Engineer: The target is a DUF86 domain-containing protein from Fretibacterium: MVRAGAGMLLGDLYMSVENILRLFIEGVYKEKIPKDESWHKRLVDAGEEKGLLPPDIEPTLNGMRRFRHRLTHGYGIEMDEALLRENIPEAIRVYEKVETHIKSLFPELNEQL

The starting binder is an antibody Fv: VH: EVQLVQSGAEVKKPGESLKISCKGSGYFFPAGILHWVRQAPGQRLEWMGSIDDEYDKIAYNQKFKDRFVFSLDTSVSTAYLQISSLKAEDTAVYYCARGNDKRLYYWGQGTTVTVSS VL: DIQMTQSPSSVSASVGDRVTITCSASQGIGKKLNWYQQKPGKAPKLLIYHASRLYSGVPSRFSGSGSGTDFTLTISSLQPEDFATYYCQYQDEDIGTFGGGTKLEIK

Folding the sequences together gives this model.
């Protein structure tokens, strides 16, 4: 379905960033984020606090998180497919920036990735 | 590019009301938190509060919890500040700014409000 | 409420000078401190967030430091475009407070 296609891709891109953050917060920093309705926001906030996120991508990453939250808690009948498709290139750049930033902080992980 | 465009200057008399609009464009959808900031002539910036549709959350600085009302119309990407029972001390530039709960990234151009008899 | 005190209220300096502006919080705020630049008739622009992190497009001559209650903004070599008013700001969820501002003027 065309309307769900862009939305699913955006959601998947966000989850990929979130998975990176979770792995480092839990695995490198040995911290657990309490599981409640704000857990995803707290995870992104912790990533920023730890310096795991490059500067200037937080507005887009936060928008992706907020979109994923809407996707999880309801079907978006009012989703504008053209608006969602316009966001895909920026979402991809944010994912790539995060991945590159993490690899620069932890060079040994290039072998594991 | 991110833009916040505010409605034009207002000249009002004490006791009147006004509604300032702040229309956003060029940011990732859905957008972040919308803040309102006031600056009286020659004075510091004053944080008035914020509105966030994610958790149906509106926060007012205690100083502005009376006569000031924030609202959103997400269908047209527009935030509103309504001020009732205007006073001369409400004379200021009013800014909208989009950010998160820690900082303000993008600012509107400001709306100059003059309240005089 | 948390109050933010900036000093000095104004600074007169020349191009090429190093300038330091301070901001004090009435109680500990960790690193929840931002710096904004405002030119006359213009909206503020974010310079530094989380006390010391440069925002996108901000020249490296700007730097921030501090934690807890005492914070500084430093401009290492003033340029003509740096003459403006600078504000510190504490922001955390539903609480926000600006400092009084520091006007940086041409000597």
């Amino acid at each position: 379905m065309v309307r769900a296609g862009a939305g699913m891709l955006l959601g998947d891109l966000y989850m990929s960033v979130e998975n990176i953050l979770r792995l480092f917060i839990e695995g490198v920093y040995k911290e657990k984020i309490p599981k409640d309705e704000s857990w995803h926001k707290r995870l992104v906030d912790a990533g920023e606090e730890k310096g795991l996120l490059p500067p200037d991508i937080e507005p887009t990453l936060n928008g992706m998180r907020r979109f994923r939250h809407r996707l999880t808690h309801g079907y978006g009948i009012e989703m504008d497919e053209a608006l969602l498709r316009e966001n895909i290139p920026e979402a991809i750049r944010v994912y790539e920036k995060v991945e590159t930033h993490i690899k620069s902080l932890f060079p040994e992980l290039n072998e594991q990735l | 590019e991110v833009q916040l465009v505010q409605s034009g200057a207002e000249v009002k008399k004490p006791g009147e009301s006004l509604k300032i609009s702040c229309k956003g464009s060029g940011y990732f959808f859905p957008a972040g938190i919308l803040h309102w900031v006031r600056q009286a002539p020659g004075q510091r910036l004053e944080w008035m509060g914020s509105i966030d549709d994610e958790y149906d959350k509106i926060a007012y600085n205690q100083k502005f919890k009376d006569r000031f009302v924030f609202s959103l119309d997400t269908s047209v990407s527009t935030a509103y500040l309504q001020i009732s029972s205007l006073k001369a001390e409400d004379t200021a530039v009013y800014y909208c700014a989009r950010g998160n709960d820690k900082r303000l990234y993008y600012w509107g151009q400001g709306t100059t409000v003059t309240v005089s008899s | 409420d948390i109050q933010m005190t900036q000093s000095p209220s104004s600074v007169s300096a020349s191009v090429g000078d190093r300038v330091t502006i301070t901001c004090s919080a009435s109680q500990g705020i960790g690193k929840k401190l931002n710096w904004y630049q405002q030119k006359p008739g213009k909206a503020p622009k974010l310079l530094i967030y989380h006390a010391s992190r440069l925002y996108s497009g901000v020249p490296s001559r700007f730097s921030g430091s501090g934690s807890g209650t005492d914070f500084t903004l430093t401009i290492s070599s003033l340029q003509p475009e740096d003459f403006a008013t600078y504000y510190c700001q504490y922001q955390d969820e539903d609480i926000g407070t600006f400092g009084g501002g520091t006007k940086l003027e041409i000597k």

Where do they meet?

Analyst: On a mostly helical surface. VH's third loop faces target Glu48, Glu58 and Pro59, its second faces basic Arg65, Arg66 and Arg70, and its first covers a patch around Leu10 and Met64. VL lies near Glu49. Binder residues carry VH or VL, unlabelled ones are the target's, and numbering is sequential along each chain. All structures and binding changes here are computed predictions, not measurements.

Engineer: What about VH Ala31 to Glu, Asn100 to Lys and Tyr105 to Lys?

Analyst: VH Ala31's backbone hydrogen-bonds to Arg66, the other two bond to Glu58, and the tyrosine also rests on Pro59. The variant scores far below the start. It has no reliable pose, so contacts cannot explain why.

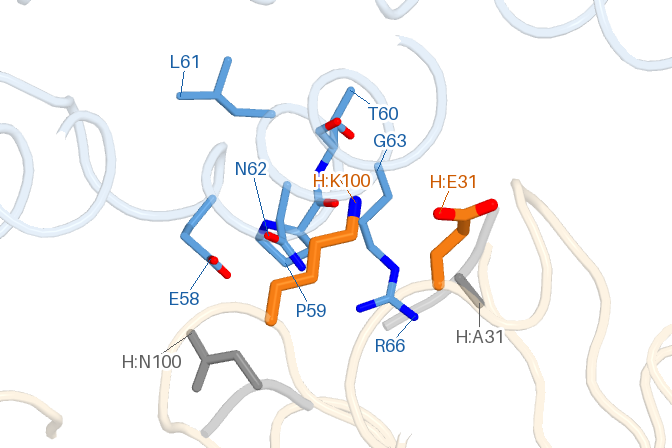
VH Asn100 to Lys and Ala31 to Glu, overlaid on the earlier pose near Glu58 and Arg66, with old side chains gray, new ones orange and target residues blue. The close-ups each come from a single predicted structure, whose polar contacts are dashed; the text goes by what most predictions agree on, which may be fewer bonds.

Engineer: And VH Phe28 to Leu?

Analyst: The ring touches Leu10, Thr60, Gly63, Met64 and Asn87. Predicted binding is about the same, so the start remains the current lead. Leucine keeps Met64 and Asn87, and VL His50 gains Glu49, suggesting the full ring is dispensable here.

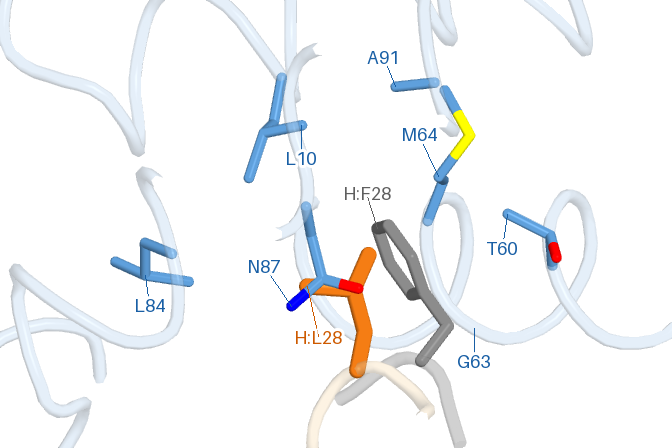
VH Phe28 to Leu near Leu10, Met64 and Asn87.

Engineer: VH Tyr105 to Arg?

Analyst: The tyrosine lies against Glu58 and Pro59. Replacing it is predicted to diminish binding sharply. No dependable pose emerges, but a charge complementary to Glu58 seems insufficient.

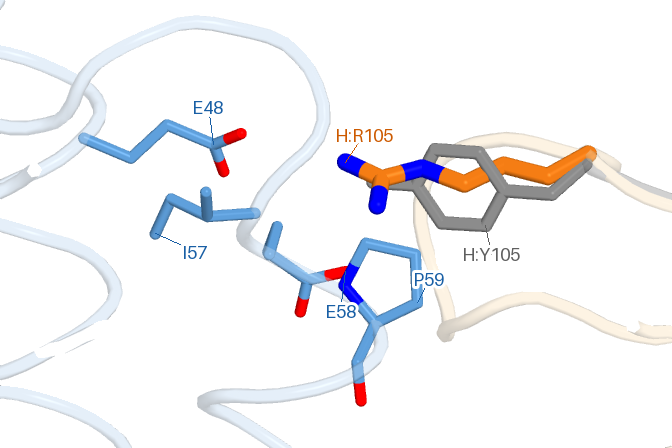
VH Tyr105 to Arg, overlaid on the earlier pose near Glu58 and Pro59.

Engineer: VH Tyr105 to Phe with Tyr106 to Thr?

Analyst: Both rings touch Pro59, and the first hydrogen-bonds to Glu58. This scores far below the current lead, with an uncertain pose. Losing the first hydroxyl, the second ring or both could be responsible.

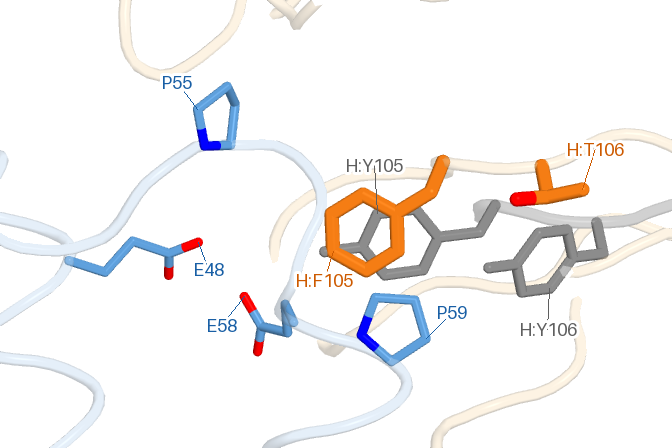
VH Tyr105 to Phe and Tyr106 to Thr near Glu58 and Pro59.

Engineer: VH Tyr105 to Trp?

Analyst: The same Glu58 and Pro59 contacts are at stake. The variant is predicted to bind more tightly and becomes the current lead. Tryptophan keeps both, including the hydrogen bond, and reaches Asn62, although VH Asn100 loses its Glu58 bond. The larger ring probably helps by covering more helix while still offering a hydrogen-bond donor.

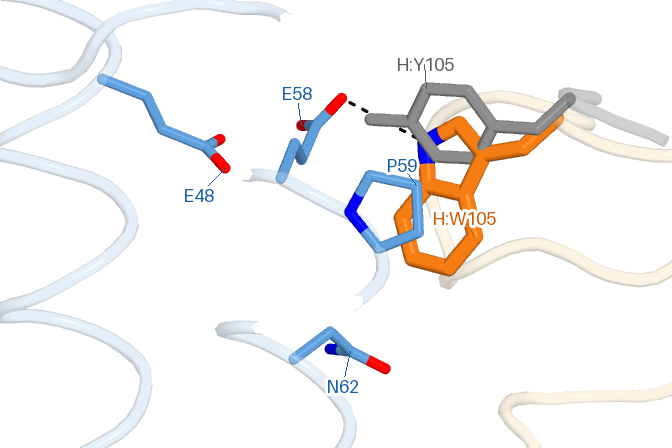
VH Tyr105 to Trp beside Glu58, Pro59 and Asn62.

Engineer: VH Gly32 to Leu, with VL Lys32 to Tyr and Asp92 to Asn?

Analyst: The glycine only grazes Asn62 and Arg66, and neither VL residue has a lasting contact. This scores above the current lead, and all three edits carry forward. Leucine settles against Asn62, while tyrosine leans on Glu49 and hydrogen-bonds to it. The asparagine stays unengaged, and VH Pro30 loses Arg66, Phe67 and Arg70. Filling unused surface plausibly helps, but no single edit can take the credit.

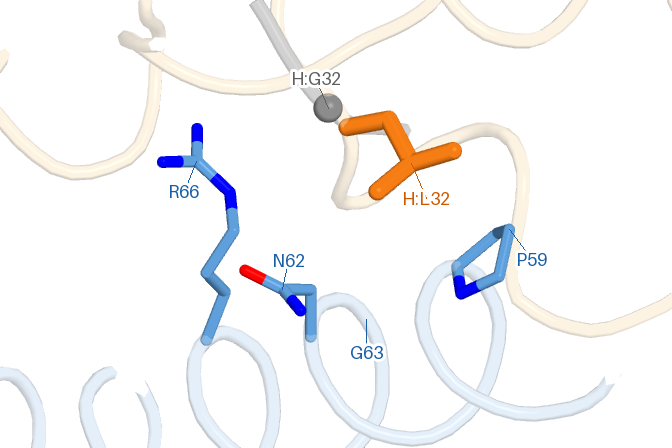
VH Gly32 to Leu near Asn62 and Arg66.

Engineer: How about VH Leu32 to Tyr and Tyr106 to Asp?

Analyst: They touch Asn62 and Pro59, respectively. Predicted binding is much weaker. The new tyrosine bonds to Pro59's backbone, but aspartate makes no stable contact, and VH Tyr27 and VH Phe28 lose packing. The bulkier residue may displace the first loop, and an acid may suit the Glu58 neighborhood poorly.

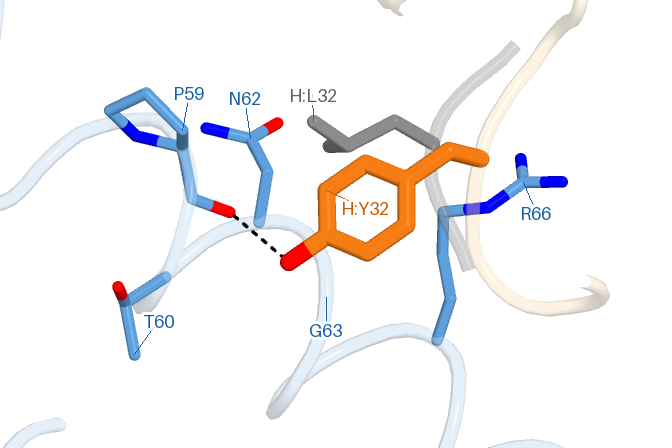
VH Leu32 to Tyr near Pro59, Asn62 and Gly63.

Engineer: VH Tyr27 to Phe and Leu32 to Asn, plus VL Tyr32 to Phe?

Analyst: VH Tyr27 contacts Glu86, Asn87 and Glu90, the leucine meets Asn62, and VL Tyr32 bonds to Glu49. The variant scores far lower. Asparagine bonds to Asn62, but VH Asn100 loses its bond there, and both phenylalanines merely brush the target. The tyrosine hydroxyls may matter on these polar patches.

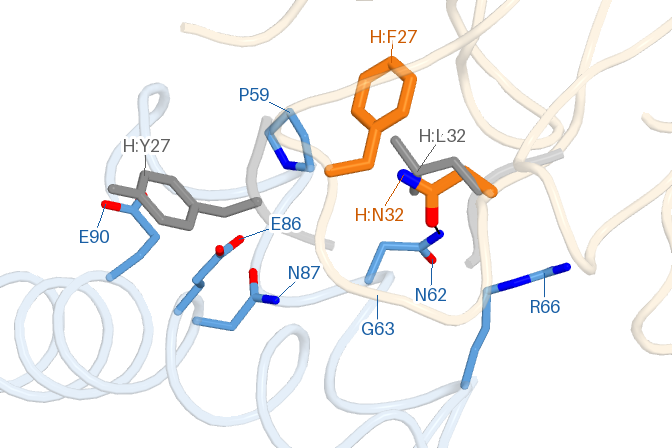
VH Tyr27 to Phe and Leu32 to Asn near Asn87, Glu90 and Asn62.

Engineer: VH Tyr27 to Met and Tyr106 to Leu, with VL Ser56 to Lys?

Analyst: The originals sit against the Asn87 patch, Pro59 and Asp56, respectively. Together the edits are predicted to diminish binding greatly. Methionine retains only Asn87, leucine leaves Pro59, and lysine touches Asp56 without forming a salt bridge. Lost aromatic packing is a likely cost.

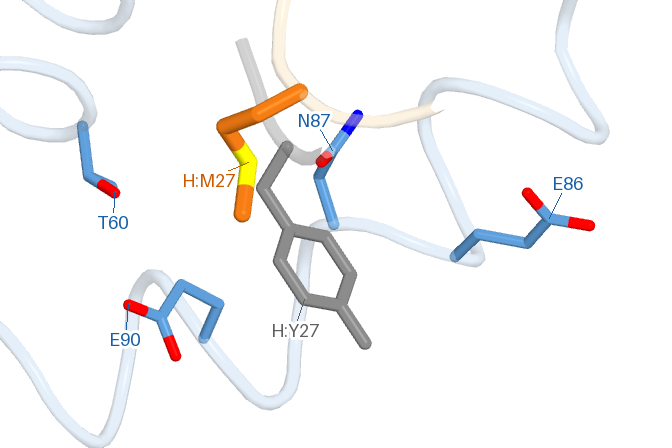
VH Tyr27 to Met near Glu86, Asn87 and Glu90.

Engineer: What of VH Leu32 to Gly and Trp105 to Gly?

Analyst: Both touch Asn62, and the tryptophan also covers Glu58 and Pro59. This scores below the current lead. The glycines scarcely reach the target, though VH Asn100 and VH Arg103 gain packing against Glu58, perhaps cushioning the loss.

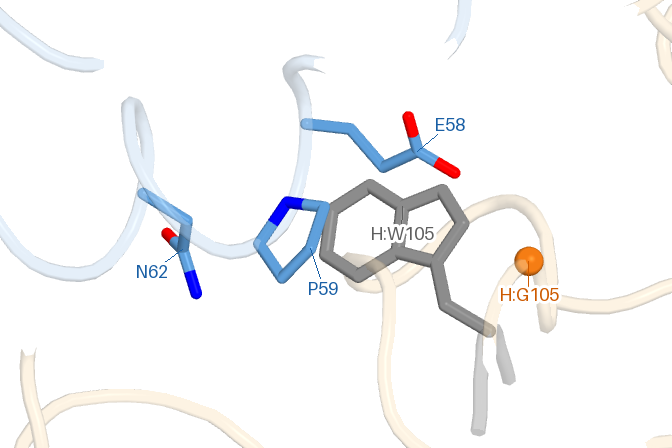
VH Trp105 to Gly beside Glu58, Pro59 and Asn62.

Engineer: VH Ala31 to Leu?

Analyst: Alanine touches Gly63, and its backbone bonds to Arg66. The variant scores about level and is not kept. Leucine preserves that bond and adds packing against Arg66, Phe67, Arg70 and Ile77. Losses elsewhere, including VH Asn100's bond to Asn62, may offset this.

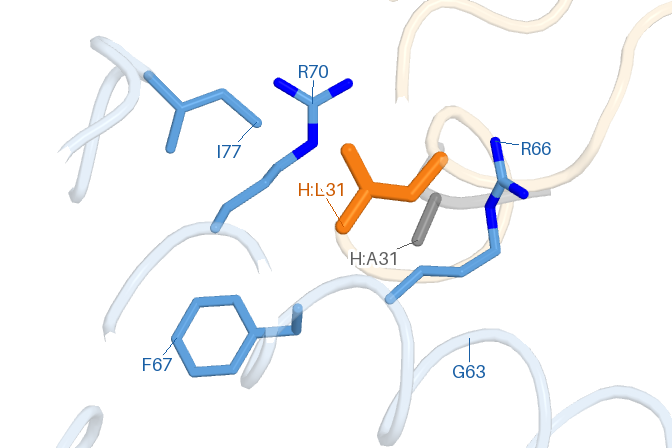
VH Ala31 to Leu near Arg66, Phe67, Arg70 and Ile77.

Engineer: And VH Ala31 to Leu together with Asp53 to Pro?

Analyst: Alanine has those same contacts, and the aspartate forms a salt bridge with Arg70. The pair is predicted to boost binding and joins the current lead. Leucine meets Arg66, Phe67 and Arg70. The backbones of VH Pro53 and VH Glu54 now bond to Arg70, and VH Asp56 takes over the salt bridge. Since leucine alone changes little, proline appears to make the difference, perhaps by stiffening the loop, though it may need the leucine.

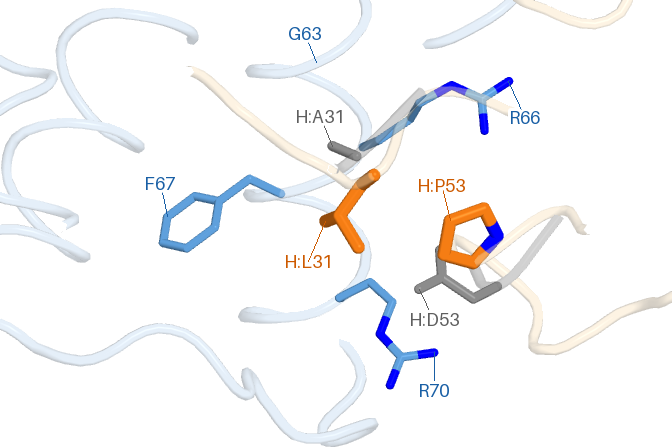
VH Ala31 to Leu and Asp53 to Pro near Arg66, Phe67 and Arg70.

Engineer: VH Tyr27 to Ser and Trp105 to Phe, plus VL Tyr32 to Phe?

Analyst: VH Tyr27 now lies against Met79, Leu83 and Asn87, the tryptophan spans Glu58, Pro59 and Asn62, and VL Tyr32 bonds to Glu49. This is predicted to bind far more weakly. Serine bonds to Asn87, VH Phe105 keeps only Pro59, and VL Phe32 hardly reaches Glu49. Reduced coverage probably hurts, though the edits' shares are unknown.

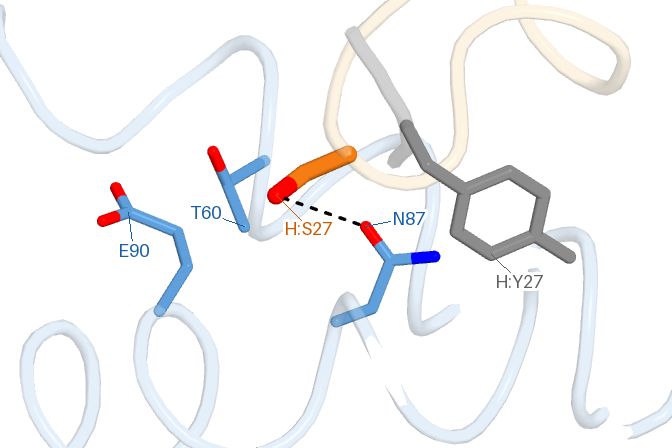
VH Tyr27 to Ser near Asn87 and Glu90, with the earlier binder overlaid on the new pose.

Engineer: VH Asp56 to Glu?

Analyst: The aspartate pairs with Arg70. Predicted binding is essentially unchanged, and the current lead stays. Glutamate makes the same salt bridge, so the extra length seems to matter little.

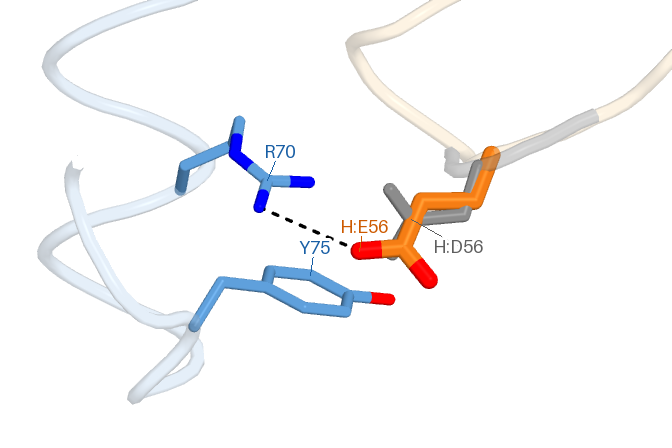
VH Asp56 to Glu near Arg70 and Tyr75.

Engineer: VH Pro53 to Gln and Glu54 to Tyr, with VL Tyr49 to Lys?

Analyst: Proline's backbone bonds to Arg70, and glutamate pairs with Arg65 and Arg66. VL Tyr49, a framework residue, touches Pro55 and bonds to Glu58. The variant scores far below the current lead. Glutamine disengages, and VH Asp56 loses Arg70. The new tyrosine contacts Arg66, His69 and Arg70, and lysine pairs with Glu48 and Glu58, but these apparently cannot replace the salt bridges to the arginines.

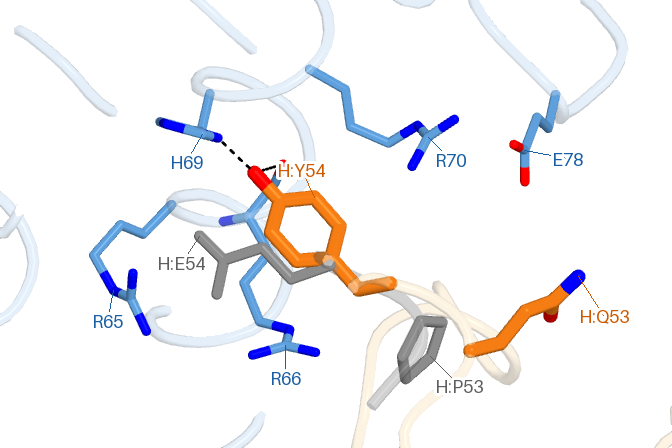
VH Glu54 to Tyr and Pro53 to Gln near Arg65, Arg66, His69 and Arg70.

Engineer: VH Asn100 to Tyr and VL His50 to Arg?

Analyst: Asparagine bonds to Asn62, and histidine touches Glu49. Predicted binding falls steeply. Tyrosine bonds to Glu48 and rests on Asn62, while arginine touches Glu49 without a salt bridge. VH Trp105 loses Asn62 and VL Tyr49 loses packing against Glu58, which suggests crowding, though neither edit is isolated.

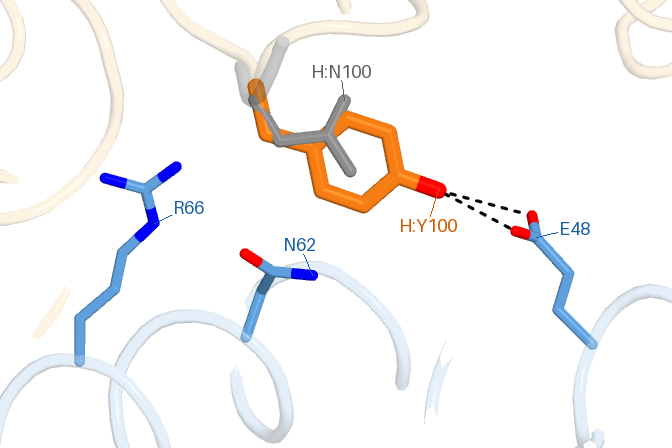
VH Asn100 to Tyr near Glu48 and Asn62.

Engineer: Which design comes out best?

Analyst: The one carrying VH Ala31 to Leu, Gly32 to Leu, Asp53 to Pro and Tyr105 to Trp, plus VL Lys32 to Tyr and Asp92 to Asn. It scores far above the start, with a confidently predicted interface: VH: EVQLVQSGAEVKKPGESLKISCKGSGYFFPLLILHWVRQAPGQRLEWMGSIDPEYDKIAYNQKFKDRFVFSLDTSVSTAYLQISSLKAEDTAVYYCARGNDKRLWYWGQGTTVTVSS VL: DIQMTQSPSSVSASVGDRVTITCSASQGIGKYLNWYQQKPGKAPKLLIYHASRLYSGVPSRFSGSGSGTDFTLTISSLQPEDFATYYCQYQNEDIGTFGGGTKLEIK

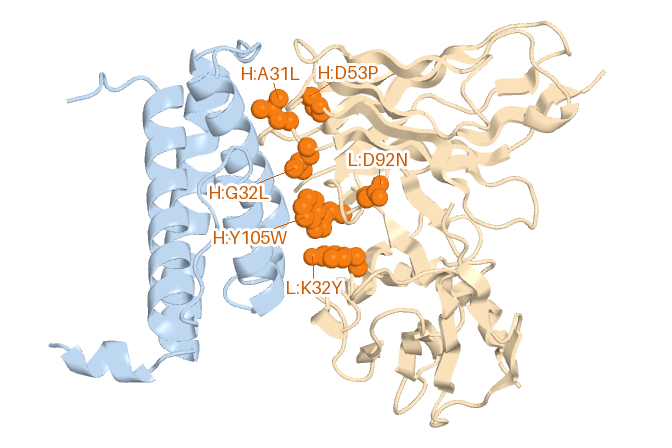
The final complex, with the target pale blue, the binder pale orange and side chains that differ from the start as orange spheres.

Engineer: So what does this target want?

Analyst: The predictions most clearly favor tryptophan at VH 105, a broad ring over Glu58, Pro59 and Asn62. They also favor VH Pro53 alongside VH Leu31, with acids at VH 52, 54 and 56 facing the target's arginines.

Evidence from combined edits is less certain, but supports leucine at VH 32 and asparagine at VH 100 against Asn62. It also supports tyrosines at VH 27 near Asn87, VH 106 on Pro59 and VL 32 on Glu49.

The predictions disfavor arginine at VH 105, and combinations that strip those rings or hydroxyls, crowd Asn62 or give up the salt bridges to the arginines. A new contact is worth weighing against what its neighbors lose.